A binder for this site on a Bacteroidota HigB family toxin, from a type II toxin-antitoxin system, faces a surface of mixed chemistry. Lysines and arginines lie among aromatic and aliphatic side chains, across both helices and strands, so the nonpolar patches must be covered without leaving the neighboring charges stranded away from water.

Target sequence: MKKSFMRVIKIKTLRDYWEREPNAKVGLQLWYKKIISRRWANSNEVIENFPGADTVGNNRIVFNIRRNDYRLIVKFQYEIQTCYVRFIDTHKEYDKIKDASTI

Starting minibinder, 79 residues: NLQQLEEELAELREFRGGGMEEAREYAAEVEELIRTRGFSEGLKRDSRAEIRDYRADVIEHQEELPEVLQQVAEARAQQ

This is the structural model for those sequences.
């Protein structure tokens, strides 16, 4: 039987953010639709499909949302096709993080 | 207003995440990893906390949807 596509835990974290920050809405919605549309084998495959994305250690990827305006950090667990929203805010707030691999 | 509420309803439906069946599948997959991969006690605890957190998110979304549906129904009746 067909295995589940990537799960995002928690979509509510993204919805709550874009309700407060409407300028992030379209970018986060596009990110969400794309990430849940398939299974992902590893971080290289994800990065190849998301411009400006980069690994930050400990199975985390940082994504650019609405060009450079927002940063989204997501932890990936490929074996069970699940990812976890760890951070969503402006690049200014992201720059305050001392070690993104620990978020 | 009705247009804003209808947009909110559409977004809740499109961006709802998984349901209770998916939450059960997630829990089963995590528990299988715990059983087969020899997780430390700390990792077991953290993994089970993630199961509970995902289930709570699903329940919260299920509670939000009827509230917005009711608001839409009330707004439509006022037209």
């Amino acid at each position: 039987m067909k295995k589940s596509f990537m799960r995002v835990i928690k979509i509510k974290t993204l919805r709550d953010y874009w309700e407060r920050e409407p300028n992030a809405k379209v970018g986060l919605q596009l990110w969400y639709k794309k990430i849940i549309s398939r299974r992902w084998a590893n971080s290289n495959e994800v990065i190849e499909n998301f411009p400006g994305a980069d690994t930050v250690g400990n199975n985390r990827i940082v994504f650019n949302i609405r060009r450079n305006d927002y940063r989204l950090i997501v932890k990936f667990q490929y074996e069970i096709q699940t990812c976890y929203v760890r951070f969503i805010d402006t690049h200014k707030e992201y720059d305050k993080i001392k070690d993104a691999s620990t978020i | 207003n009705l247009q804003q509420l209808e947009e909110e309803l559409a977004e809740l439906r499109e961006f709802r995440g998984g349901g209770m069946e998916e939450a059960r599948e997630y829990a089963a997959e995590v528990e299988e990893l715990i059983r087969t991969r020899g997780f430390s006690e700390g990792l077991k605890r953290d993994s089970r906390a993630e199961i509970r957190d995902y289930r709570a998110d699903v329940i919260e979304h299920q509670e939000e949807l009827p509230e917005v549906l009711q608001q839409v129904a009330e707004a439509r009746a006022q037209q």

Binder helix 1 and the loop after it face the target helices around W18 and Y32. Binder helices 2 and 3 cover the target strands bearing R7, I9 and Y84, and helix 3 continues toward target K12 and R15. All structures and binding effects described here are predicted by computation, and none is measured in an experiment. Each design is made from the current lead and compared with it, beginning with the starting sequence.

Design 1 carries D57Y in binder helix 3, where the aspartate rests against target K10. The replacement is predicted to destabilize the complex severely. The binder can no longer be placed reliably, so the tyrosine's contacts are unknown. A small acid probably suits this lysine-rich edge better than a bulky neutral ring.

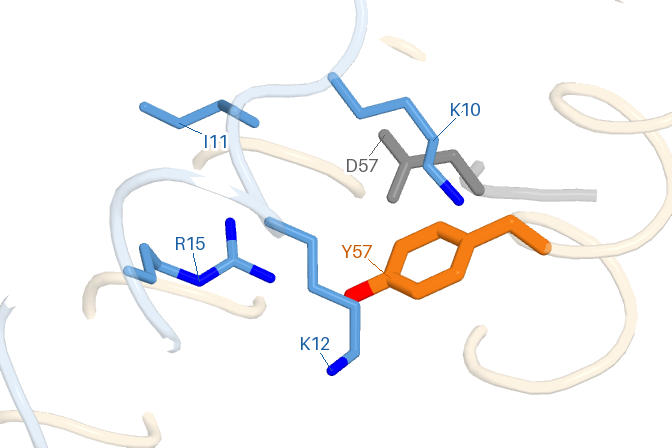
Binder D57Y near target K10, I11, K12 and R15, with the old side chain in gray, the new one in orange and target residues in blue. Here and below, any dashes link polar atoms that lie close in one sampled model; only those that persist from model to model count as bonds in the text.

Design 2 combines E25Q and E29K in helix 2. Binder E25 hydrogen bonds to target S4, while E29 forms a salt bridge with target R7 and touches I80. A large destabilization is predicted, and no dependable binding arrangement emerges. Reversing a charge beside R7 is a plausible cause, although the two effects cannot be separated.

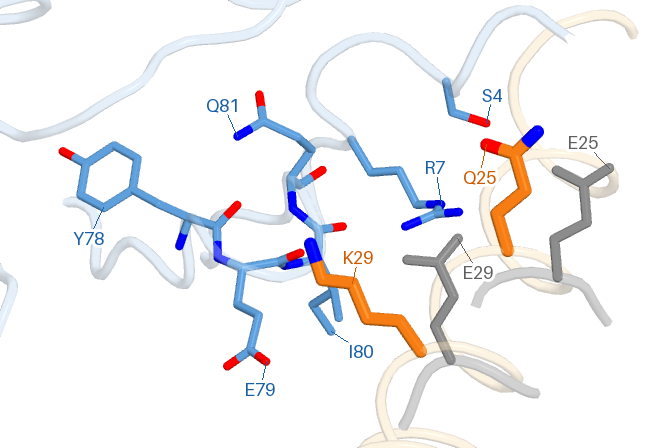
Binder E25Q and E29K with target S4, R7, E79 and I80.

Design 3 makes the loop replacement F15Y. Binder F15 sits among target I11, W18, Q29, Y32 and K33, and its backbone hydrogen bonds to target R15. Although it adds only a hydroxyl, the change is predicted to destabilize the complex greatly, leaving the binding geometry uncertain. The pocket may lack the room or the polar partner that this group requires.

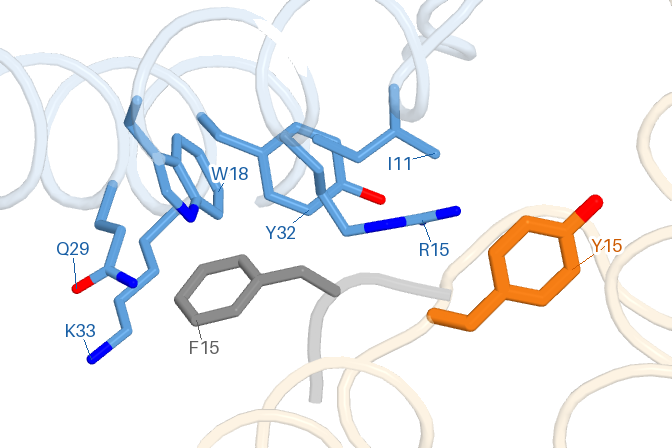
Binder F15Y among target I11, R15, W18, Q29, Y32 and K33.

In design 4, E64F replaces a helix 3 glutamate that pairs with target R15. The modelled complex is much less stable, with no trustworthy placement of the binder. Phenylalanine cannot keep the salt bridge, and stacking against the arginine apparently offers no substitute.

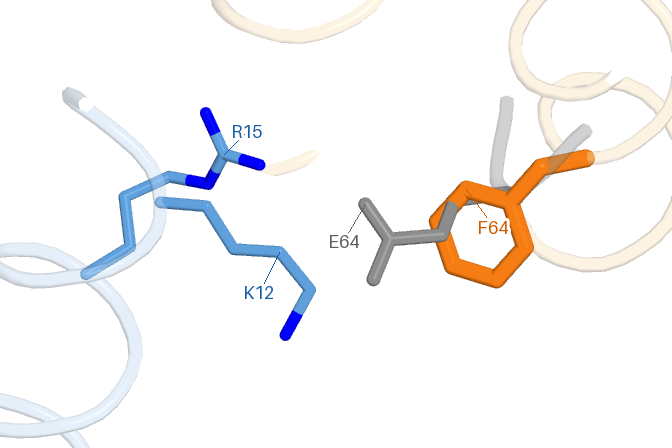
Binder E64F beside target K12 and R15.

Design 5 introduces E29Y alone, at the binder glutamate that pairs with target R7 and contacts I80. It is predicted to destabilize the complex strongly, and its contacts cannot be assigned with confidence. Taken with design 2, this suggests that negative charge near R7 matters more than extra nonpolar surface near I80.

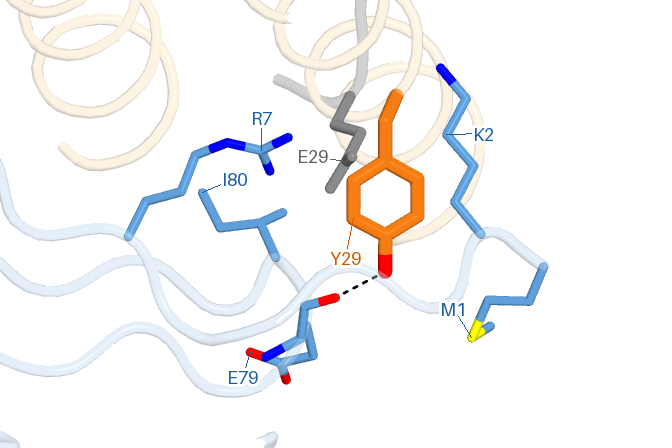
Binder E29Y with target R7, E79 and I80.

Design 6 shortens an acid in helix 1 through E11D. The original glutamate forms a salt bridge with target K25. This replacement is predicted to stabilize the complex, and the design becomes the current lead. Binder D11 keeps the bridge and adds hydrogen bonds to target W18 and Q29, probably because the shorter side chain positions its carboxylate better. Elsewhere, binder E7 pairs with target K25 and binder F15 settles against target R15, although binder E8 approaches the like charge of target E19.

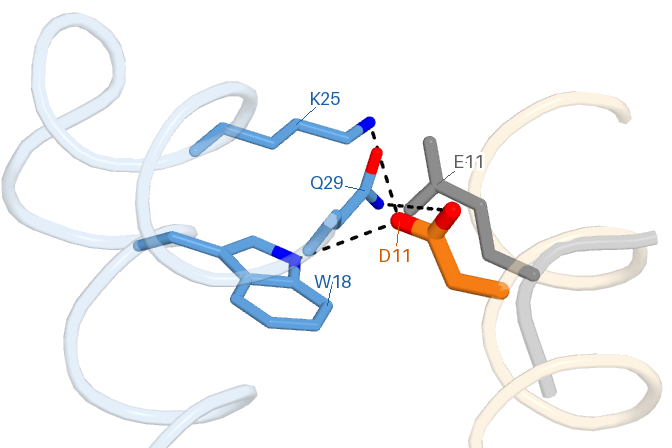
Binder E11D with target W18, K25 and Q29.

Design 7 adds E14H and R16K to this lead. Binder E14 forms a salt bridge with target K33, whereas binder R16 only grazes target I11 and R15. Together the replacements are predicted to be highly destabilizing, and the binder's position becomes ill defined. Loss of the acid facing K33 is the more obvious explanation, but neither change is tested alone.

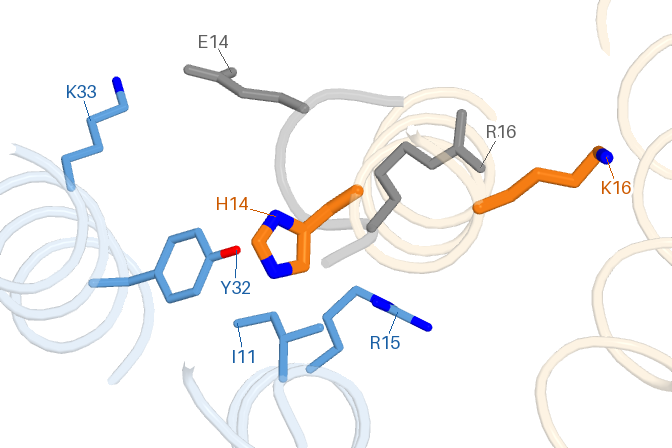
Binder E14H and R16K near target I11, R15, Y32 and K33.

Design 8 pairs F15E with R37K. Binder F15 fills the pocket around target W18 and Y32, and R37 in helix 2 forms a salt bridge with target E79. The prediction is a severe loss of complex stability, without a credible bound arrangement. Lysine preserves the charge at position 37, so suspicion falls mainly on placing a carboxylate in a largely nonpolar pocket, though R37K may contribute.

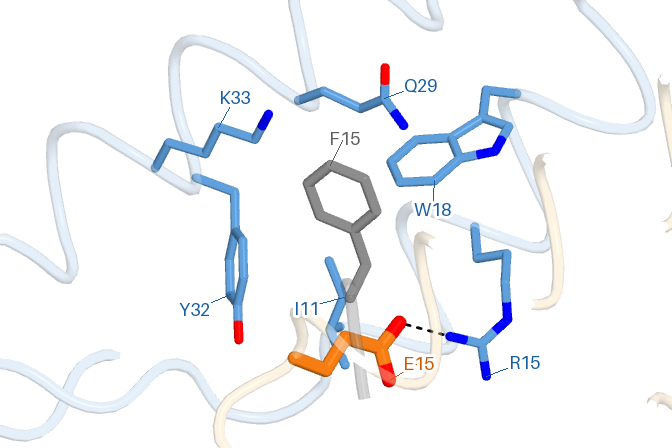
Binder F15E among target I11, W18, Y32 and K33.

Design 9 contains G17R in the loop and H61N in helix 3. Binder G17 makes marginal contact with target I11 and Y32, as H61 does with target R15. The pair is predicted to destabilize the complex greatly, and no reliable interface results. Such slight original contacts do not explain the outcome, though an arginine might be repelled by the basic surface or distort the loop.

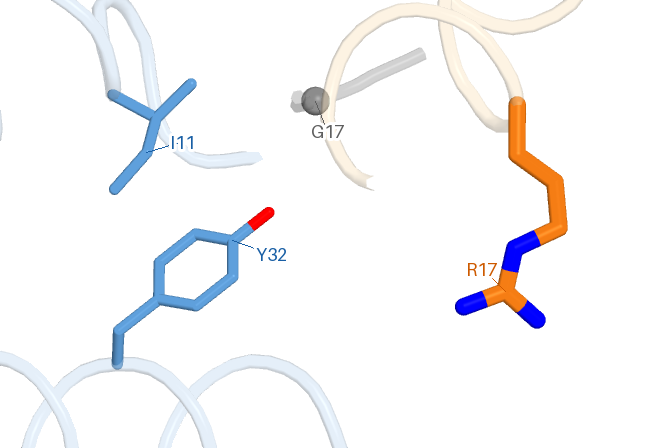
Binder G17R near target I11 and Y32.

In design 10, R16G removes a loop side chain that only brushes target I11 and R15. The computed complex is more stable, so R16G joins E11D in the current lead. Glycine remains at the fringe of the same residues, and the bridge from binder E7 to target K25 disappears, so the contacts do not account for the gain. Removing a positive charge near target R15, or allowing the loop a more relaxed conformation, could be responsible.

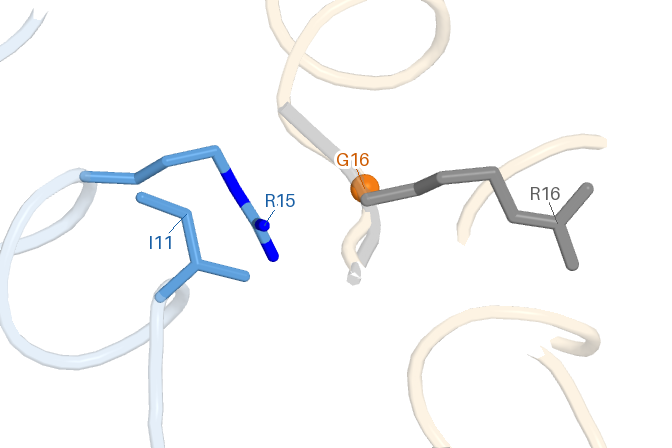
Binder R16G beside target I11 and R15.

Design 11 tests F15L, at the binder ring enclosed by target I11, R15, W18, Q29, Y32 and K33. Leucine is predicted to destabilize the complex by a wide margin. It still reaches I11, W18 and Y32 but loses the others, along with the backbone hydrogen bond to R15. Binder D11 also loses its hydrogen bond to W18, and contacts gained by binder L33 with target E79 and binder E64 with target R15 do not compensate. The pocket seems to need the breadth of a flat ring as well as its hydrophobicity.

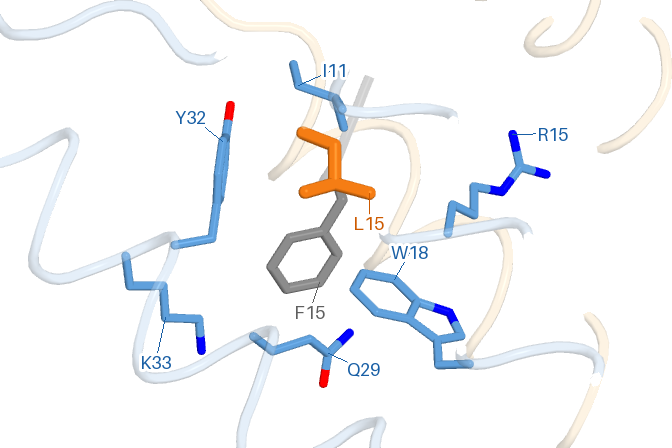
Binder F15L among target I11, R15, W18, Q29, Y32 and K33.

Design 12 combines Y26N and D57Q. Binder Y26, in helix 2, lies across target R7, I9, I80, T82 and Y84 and hydrogen bonds to Y84, while binder D57 touches target K10 and K12. The modelled complex is far less stable, and its geometry is unresolved. Losing the ring over the strands, the charge beside the lysines, or both could explain this.

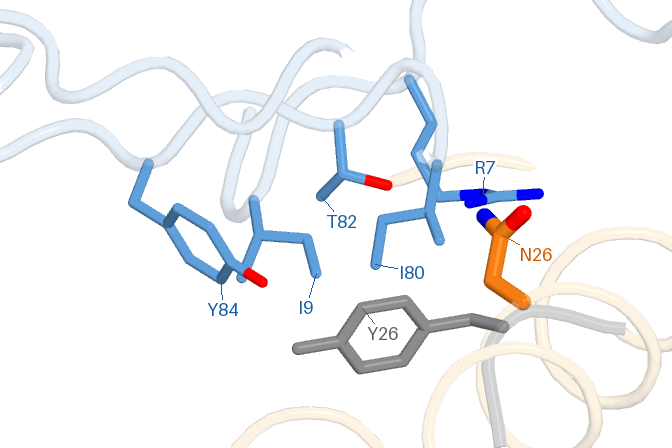
Binder Y26N with target R7, I9, I80, T82 and Y84.

Design 13 carries E50D in helix 3, where the glutamate leans on target Y84. Predicted stability is essentially unchanged, and the current lead is retained. The shorter aspartate scarcely reaches Y84, which suggests that the glutamate's contact contributes little overall.

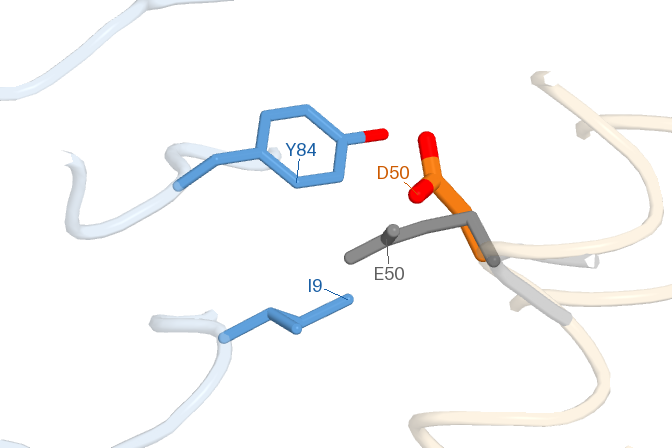
Binder E50D near target I9 and Y84.

Design 14 joins L12K in helix 1 with E22Q in helix 2. Binder L12 has only a glancing contact with target R15, while E22 lies along target R7 and forms a salt bridge with it. These replacements are predicted to destabilize the complex sharply, leaving no well-defined binding mode. Both make the binder more positive against a basic surface, a likely liability, but their separate shares are unknown.

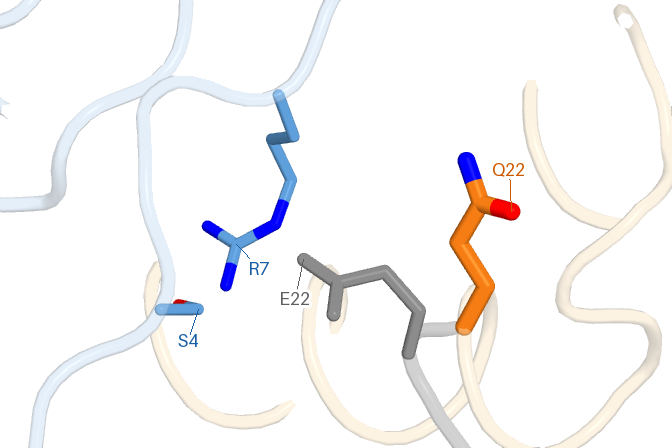
Binder E22Q with target S4 and R7.

Design 15 brings together G17P and E50A. The loop glycine lies at the edge of target I11 and Y32, and binder E50 contacts target Y84. The combination is predicted to stabilize the complex greatly, and both replacements pass into the current lead. P17 only skims I11, while A50 keeps contact with Y84.

The interface also shifts elsewhere. Binder Y26 gains a hydrogen bond to target T82 but withdraws from I9 and I80, binder E29 hydrogen bonds to target S4, and binder E8 meets target E19. Binder E22 no longer lies closely along target R7. Proline may stiffen the glycine-rich loop, and alanine may favor the helix while sparing an acid from partial burial, but neither can be credited alone.

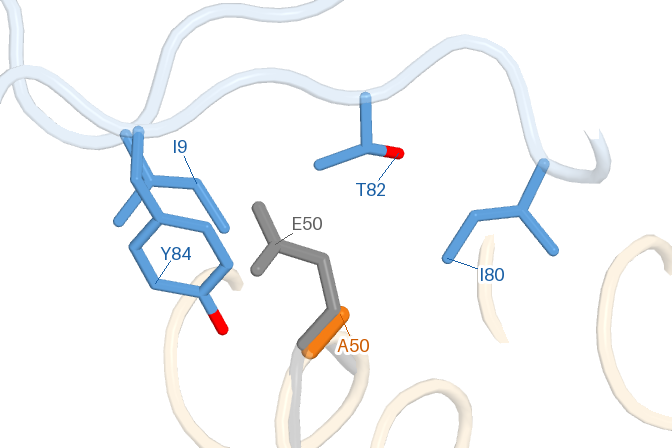
Binder E50A with target I9, I80, T82 and Y84.

Design 16 makes the replacements F15V and A50I. In the current lead, binder F15 contacts target R15, W18, Q29, Y32 and K33, and A50 touches target Y84. The pair is predicted to destabilize the complex. Valine reaches target I11, R15, W18 and Y32 but not Q29 or K33, while isoleucine spreads over target Q77, I80, T82 and Y84. Binder L12 meets target R15 and binder Y26 hydrogen bonds to the I80 backbone, but binder L33 and F39 lose target I80 and E79, respectively. An underfilled pocket would agree with the F15L result, although the effect of isoleucine is not isolated.

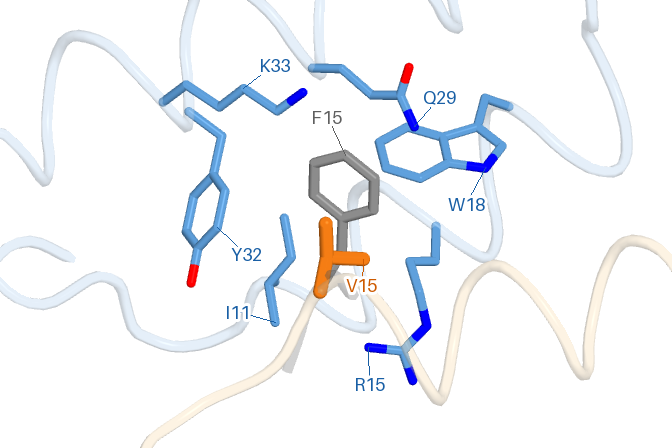
Binder F15V among target I11, R15, W18, Q29, Y32 and K33.

In design 17, S47E replaces a helix 3 serine that sits against target I80. A loss of complex stability is predicted. The glutamate makes only faint contact with target Q77 and I80. The hydrogen bonds from binder Y26 and E29 to target T82 and S4 disappear, even as Y26 regains target I9 and binder L33 and R37 engage target E79. A longer, charged side chain may fit poorly beside I80 and shift the neighboring helix.

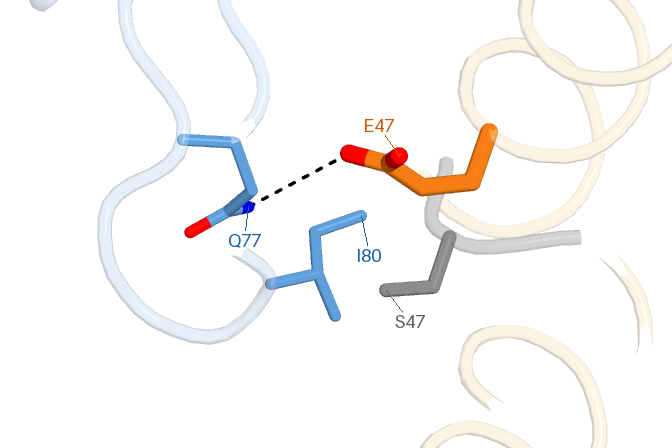
Binder S47E near target Q77 and I80.

Design 18 carries E60A in helix 3, where the glutamate forms a salt bridge with target K10 and rests against K12. The computed stability stays about the same, and the replacement is not carried forward. Alanine makes no persistent target contact, so the original ion pair is probably worth little, perhaps because water competes for it.

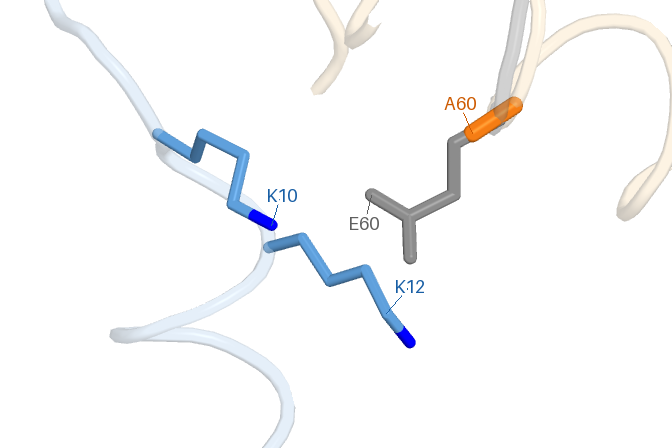
Binder E60A beside target K10 and K12.

The highest-ranked variant is design 15, which carries E11D, R16G, G17P and E50A and is predicted to form a far more stable complex than the starting sequence, with a confidently modelled interface.

Its sequence: NLQQLEEELADLREFGPGGMEEAREYAAEVEELIRTRGFSEGLKRDSRAAIRDYRADVIEHQEELPEVLQQVAEARAQQ

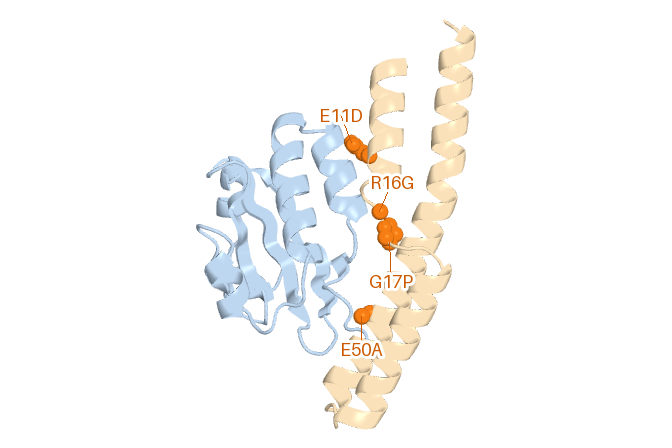
The whole final complex, with the target in pale blue, the binder in pale orange and the side chains that differ from the start as orange spheres.

For this target, the predictions favor a phenylalanine at binder position 15, seated in the pocket around target W18 and Y32. Tyrosine and leucine each fare much worse, and the paired changes that include valine or glutamate also lose ground. Beside this anchor they favor the short acid D11, which reaches target K25 and W18, and a glycine at position 16. Proline at 17 and alanine at 50 are favored as a pair. On the strands and the adjoining loop, binder Y26 and Y54 cover target R7, while binder V30, L33, F39 and the small S47 surround target I80.

Around these contacts, the predictions favor acids facing the target's basic residues: binder E29 near R7, D57 near K10, and E64 near K12 and R15. Binder E14 near target K33, binder E22 near target R7 and the ring of Y26 also appear worth keeping, though that evidence comes only from paired replacements. Not every salt bridge matters, since E60 can be removed with little predicted effect. The changes to avoid are aromatic rings in place of the acids at 29, 57 and 64, added positive charge facing the basic surface, a glutamate at 47, and a smaller or more polar side chain at 15.